Engineer: How does a small helical binder cover a site where greasy side chains lie among hydroxyls and carboxylates? Burying the first kind usually pays, while burying the others without partners has a cost.

The target is a PemK family protein from Bacilli: MVRNPRQGDILLLNTAPRSGHEQTGKRPYIVLSHDIIADYSNVVTVSPISSTTRNYPLYVNINSQYEMKTTGKVLLDQLTTIDYEARECIFLEKAHDSLVEELLMKVRTVFQKVSK

The starting minibinder has 63 residues: SFKADLARFARRLLAKIKDPKARKEFKANLDKLKNSDDDMEKMGYFLQMMAIFVEQIKKMLAS

A model of the two together, with the target as the first chain:
Amino acid sequence: MVRNPRQGDILLLNTAPRSGHEQTGKRPYIVLSHDIIADYSNVVTVSPISSTTRNYPLYVNINSQYEMKTTGKVLLDQLTTIDYEARECIFLEKAHDSLVEELLMKVRTVFQKVSK
Amino acid sequence: SFKADLARFARRLLAKIKDPKARKEFKANLDKLKNSDDDMEKMGYFLQMMAIFVEQIKKMLAS
């Protein structure tokens, strides 16, 4: 493959909240997994982006100073892994590097319990 | 289901790990994932398995 999804890519994915061929559930997701995961396993680990007004410690606001087209909050408590070849994936934009760094730092903190 | 998908993806990762110590550690996390009832806990085990996988692929590419 010439280009697989890259860490920091924002993808529009069909989440099947309804069964079958429905396309109305498409949501933006940000890729957080290392590029090696995509290249050698055909999966990526992603987090959804939502316009929710709710605040939780694991919700990360997309700072308007990043001037990204995608807005809202990244929901780090809803990490999921998908086979990007088995799902329709539409590339939206590359996230600002500062957002990716912020997200990875928070993920590392949440799951750091295993080792130092 | 979510649980079944992660286990299927984990087996795909395991197929590419040759080092016996890494495979043993990977399988230990897979067993914990399968026995967990909590989605965040399952994702934590899966993240650990992905970390093992990335390390092993990096070693393969460096040799």

Analyst: Every structure and every effect on binding here is a computed prediction, with nothing measured. Binder helix 3 runs across the target from Phe111 to Ile36 and Tyr40, while helix 1 meets the strands carrying Val43 and Asp83.

Engineer: What do Phe46Leu and Ile57Lys do in helix 3?

Analyst: Predicted binding is greatly reduced. Phe46 rests on target Thr81, and Ile57 on target Ile36 and Tyr40, but the variant cannot be placed reliably. Losing a ring or putting charge on a nonpolar patch could each be responsible.

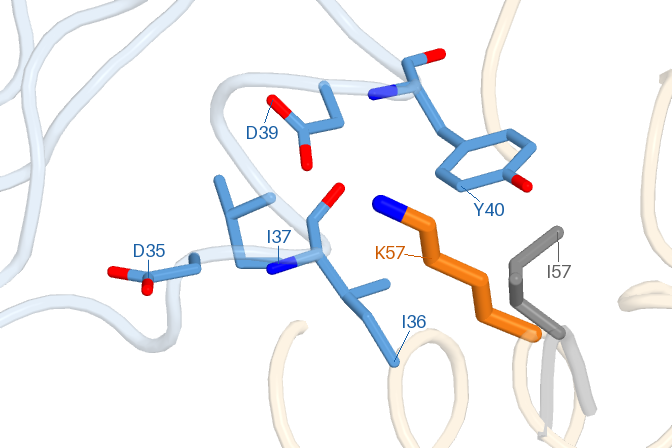
Ile57Lys overlaid on the incumbent's pose near target Ile36 and Tyr40, with the old side chain gray, the new one orange and target residues blue. In every panel, a dashed line is a polar contact in that particular model; a bond that most other predictions lack is treated as absent in the text.

Engineer: And Arg12Lys, in helix 1?

Analyst: It is predicted to be deleterious. Arginine hydrogen-bonds to the backbone of target Ser41 and forms a salt bridge with Asp83. Lysine only grazes target Asn42, and some packing elsewhere disappears. Charge alone apparently cannot replace the branched guanidinium group.

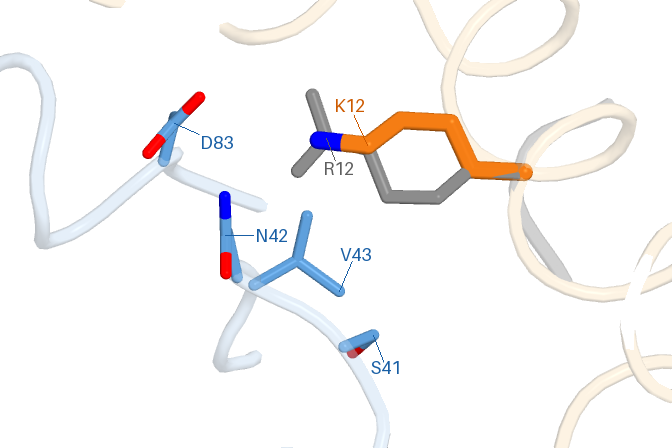
Arg12Lys with target Ser41, Asn42 and Asp83.

Engineer: What about Phe2Asn, in the opening loop?

Analyst: Predicted binding is essentially unchanged, so the incumbent stays. The ring lies against target Thr80, whereas asparagine finds no lasting partner, suggesting that this contact is dispensable.

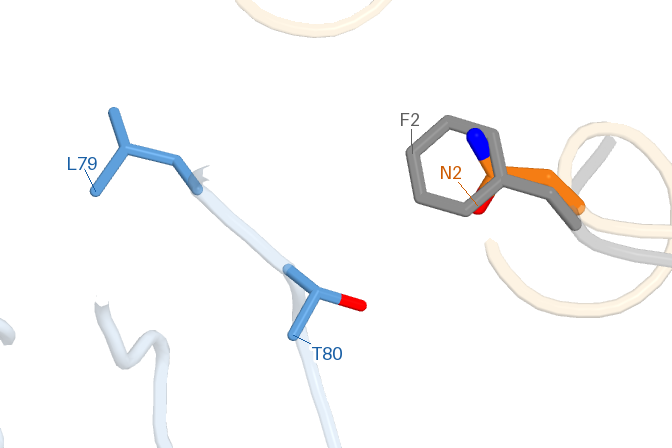
Phe2Asn with target Leu79 and Thr80.

Engineer: How does Met40Phe fare in helix 3?

Analyst: The swap is predicted to be damaging. Methionine touches target Asp77 and Phe111. The ring keeps Phe111 but trades Asp77 for target Leu58 and Val110. That looks like reasonable packing, so the contacts don't explain the loss.

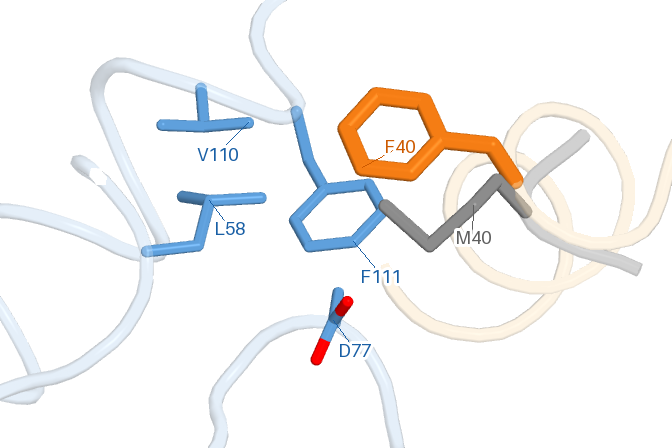
Met40Phe with target Leu58, Asp77, Val110 and Phe111.

Engineer: Met43Leu with Val54Thr, along the same helix?

Analyst: Together they are predicted to be strongly deleterious. Met43 meets target Leu79 and Thr80, and Val54 sits against target His34, Ile36 and Ile37. The variant has no dependable pose, so leucine's branching and threonine's hydroxyl both remain suspects.

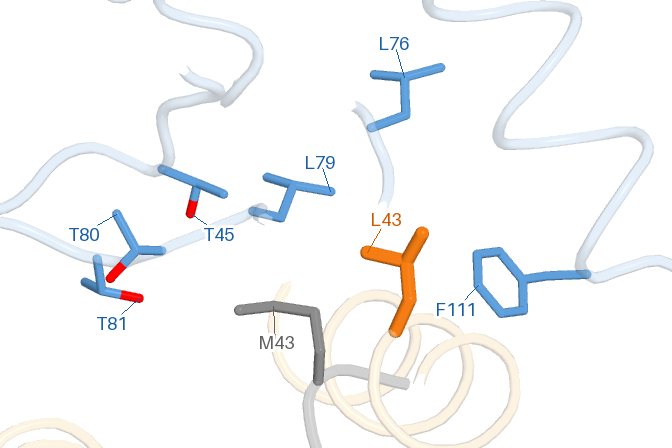
Met43Leu with target Leu79, Thr80 and Phe111.

Engineer: What happens with Lys16Trp in helix 1?

Analyst: Predicted binding is sharply reduced. Lysine merely brushes target Tyr40, and with tryptophan the binder's placement becomes uncertain. So light a contact leaves the size of the effect unexplained.

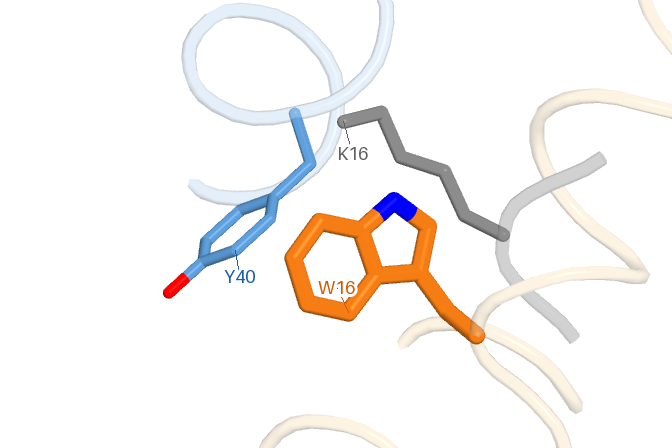
Lys16Trp with target Tyr40.

Engineer: And Leu6Val with Lys16Arg, both in that helix?

Analyst: This pair is predicted to be very damaging. Leu6 only skims target Thr81, as Lys16 does target Tyr40, yet no convincing complex emerges. Both swaps are conservative, and the contacts offer no clear cause.

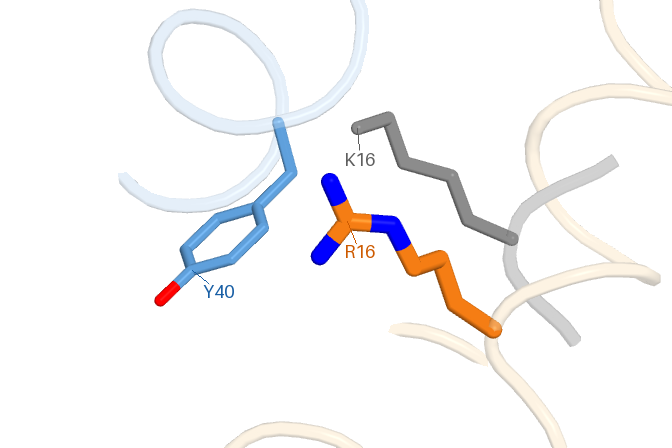
Lys16Arg with target Tyr40.

Engineer: What of Val54Tyr and Leu61Ser, late in helix 3?

Analyst: Predicted binding is much reduced, with no reliable pose. Tyrosine may crowd valine's place beside target His34, Ile36 and Ile37, or serine may forfeit leucine's packing against target Tyr40.

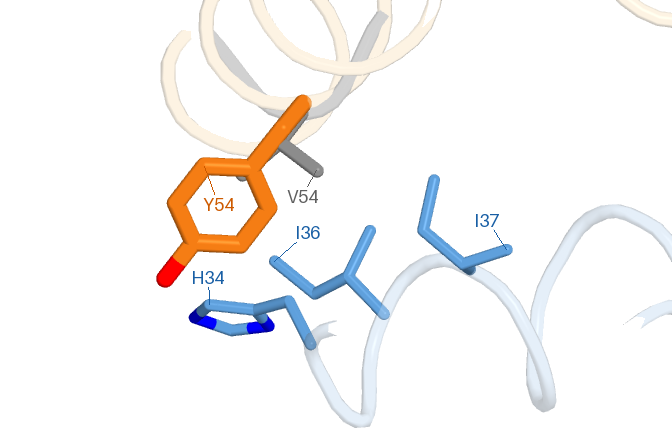
Val54Tyr overlaid on the incumbent's pose, with target His34, Ile36 and Ile37.

Engineer: How about Leu13Phe in helix 1?

Analyst: It is predicted to be beneficial, and this variant becomes the incumbent. Leucine hardly reaches target Ser41, while phenylalanine settles against both Ser41 and Val43. The added reach seems to outweigh the contacts lost by Phe2 with target Thr80 and by Phe9 with target Ile82 and Asp83.

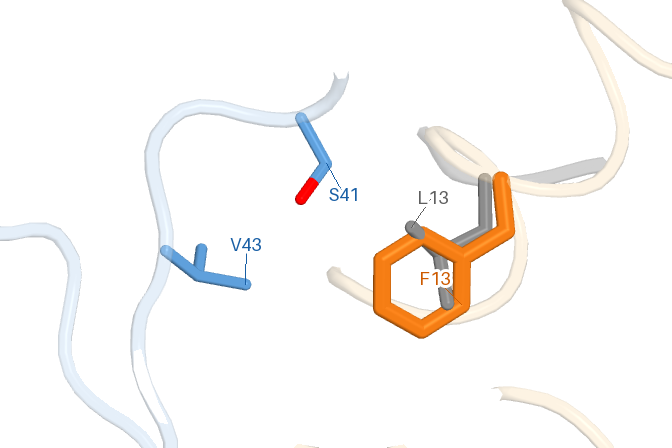
Leu13Phe with target Ser41 and Val43.

Engineer: Phe9Asn in helix 1, with Leu47Ser in helix 3?

Analyst: They are predicted to be severely deleterious. Phe9 covers target Val43 and Thr81, and Leu47 meets target Phe111. The variant lacks a trustworthy pose. Small polar groups probably cover these surfaces poorly, though the trial cannot apportion blame.

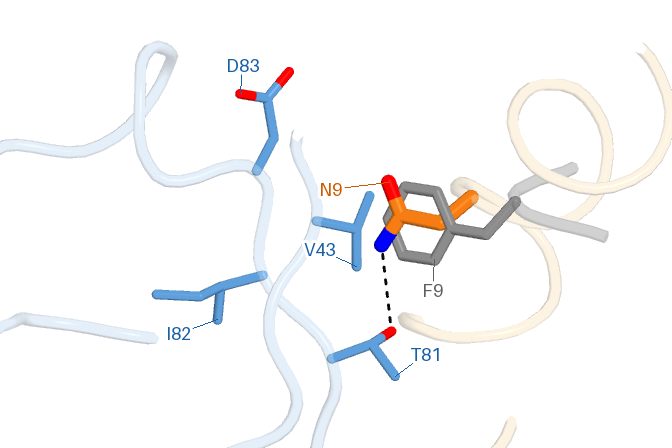
Phe9Asn with target Val43, Thr81, Ile82 and Asp83.

Engineer: What do Val54Ala and Ile57Asn do in helix 3?

Analyst: Predicted binding is greatly reduced, and the binding geometry is unresolved. The original pair spans target His34, Ile36, Ile37 and Tyr40. Shrinking one and making the other polar plausibly weakens that hydrophobic cover.

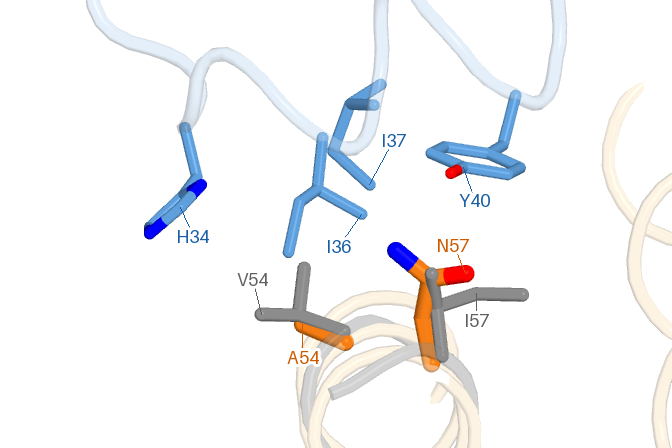
Val54Ala and Ile57Asn overlaid on the incumbent's pose, with target His34, Ile36, Ile37 and Tyr40.

Engineer: And Phe13Met in helix 1, with Lys58Glu in helix 3?

Analyst: Predicted binding is improved, and both swaps join the incumbent. Methionine keeps target Ser41 and exchanges Val43 for Ile37, while binder residue 58 touches target Ile36 either way. Binder Phe2, Phe9 and Arg12 regain packing with target Thr80, Asp83 and Ser41, respectively. Methionine's flexibility or the charge reversal could help, but neither is isolated.

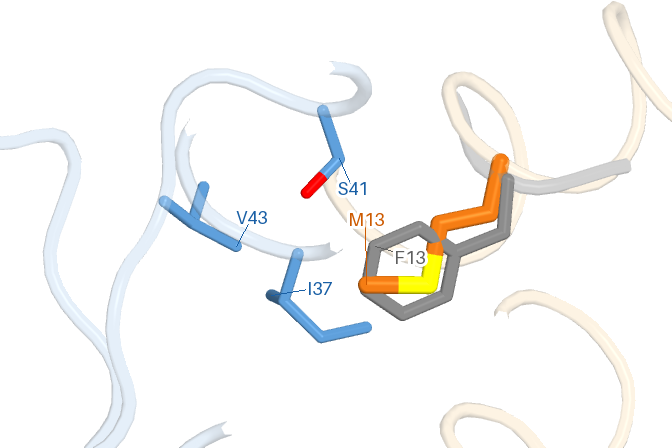
Phe13Met with target Ile37, Ser41 and Val43.

Engineer: What does Leu47Asn do alone?

Analyst: It is predicted to be highly damaging. Asparagine still touches target Phe111, as leucine does, but an amide is presumably a poor partner for that ring, since it sheds water without gaining hydrogen bonds.

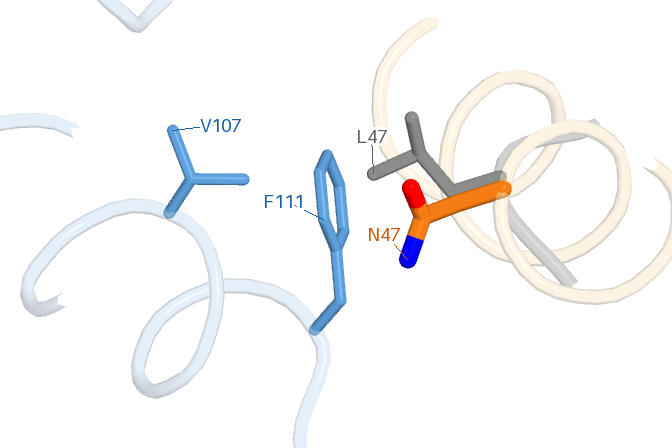
Leu47Asn with target Val107 and Phe111.

Engineer: And Ile57Leu?

Analyst: Predicted binding is steeply reduced. Isoleucine fits against target Ile36 and Tyr40, while its isomer yields no credible pose. Both are hydrophobic, so the position of the branch probably matters.

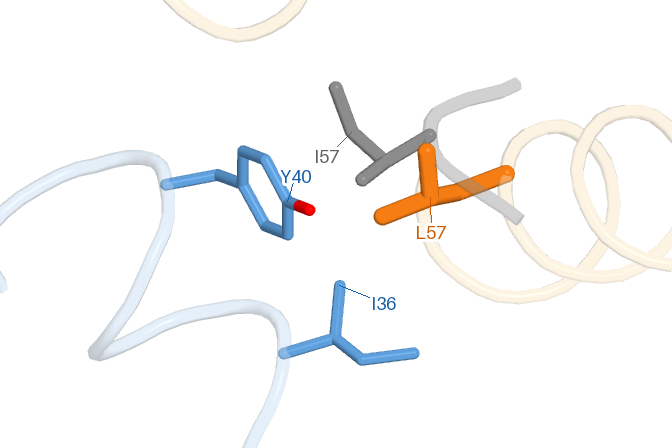
Ile57Leu with target Ile36 and Tyr40.

Engineer: How does Phe9His fare?

Analyst: The swap is predicted to be strongly deleterious. Histidine retains target Val43 and Thr81 but loses Ile82 and Asp83. Binder Arg12 also loses its hydrogen bond and salt bridge, so the phenyl ring may help position that neighbor.

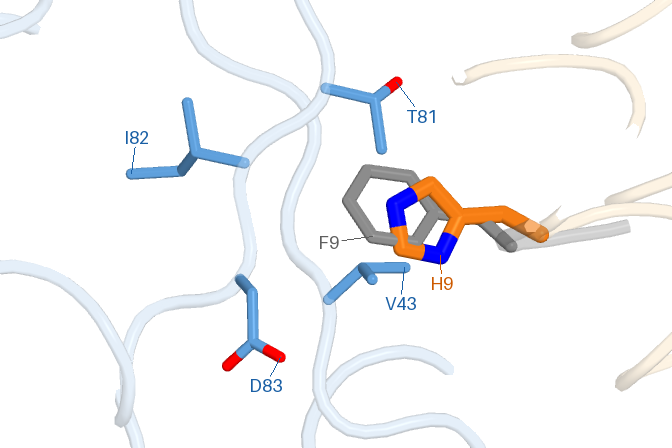
Phe9His with target Val43, Thr81, Ile82 and Asp83.

Engineer: What about Met50Glu, midway along helix 3?

Analyst: It is predicted to be highly advantageous and is carried forward. Methionine lies against target Ile37 and Thr45. Glutamate keeps the Ile37 contact and hydrogen-bonds to Thr45, although binder Phe53 loses touch with Ile37. Giving the threonine a polar partner likely explains the gain.

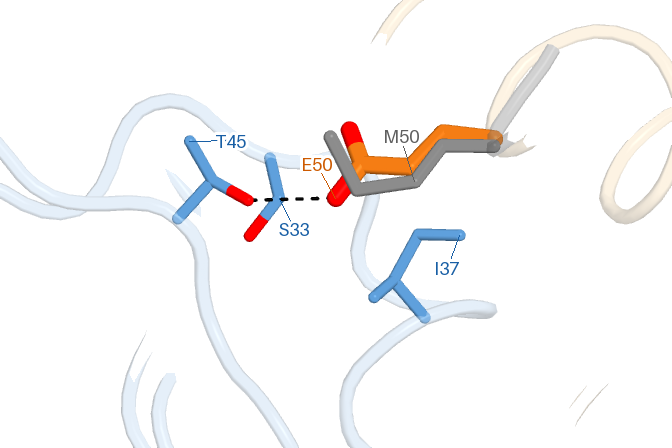
Met50Glu with target Ser33, Ile37 and Thr45.

Engineer: Which design is best overall?

Analyst: The one carrying Leu13Met, Met50Glu and Lys58Glu, whose predicted binding is greatly improved over the start, with a confidently modelled interface: SFKADLARFARRMLAKIKDPKARKEFKANLDKLKNSDDDMEKMGYFLQMEAIFVEQIEKMLAS

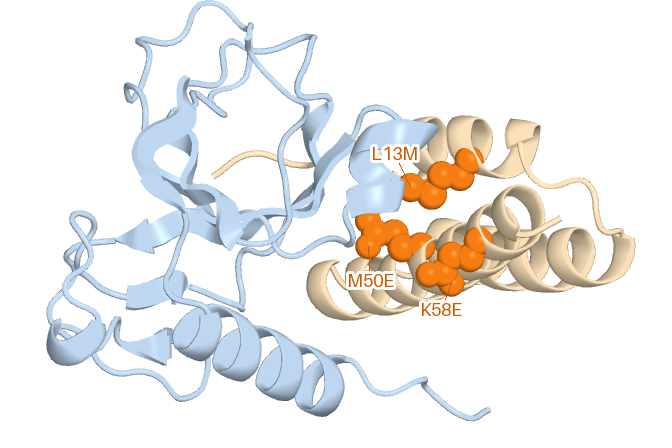
The final complex, with the target pale blue, the binder pale orange, and Leu13Met, Met50Glu and Lys58Glu as orange spheres.

Engineer: So what does this target want from a binder?

Analyst: The predictions favor shaped hydrophobic contacts with well-placed polar partners. Binder Phe9 covers the target strands around Val43 and Thr81, Leu47 meets target Phe111, and Ile57 fits target Ile36 and Tyr40. Binder Arg12 pairs with target Ser41 and Asp83, and Glu50 with target Thr45. Binder position 13 favors more reach than leucine offers, from phenylalanine or, alongside Glu58, methionine, while position 2 tolerates asparagine.

They disfavor polar replacements at binder positions 9 and 47, lysine at 12, tryptophan at 16, phenylalanine at 40 and even leucine at 57. Keeping binder Met43, Phe46, Val54 and Leu61 looks prudent, though that evidence comes only from paired swaps.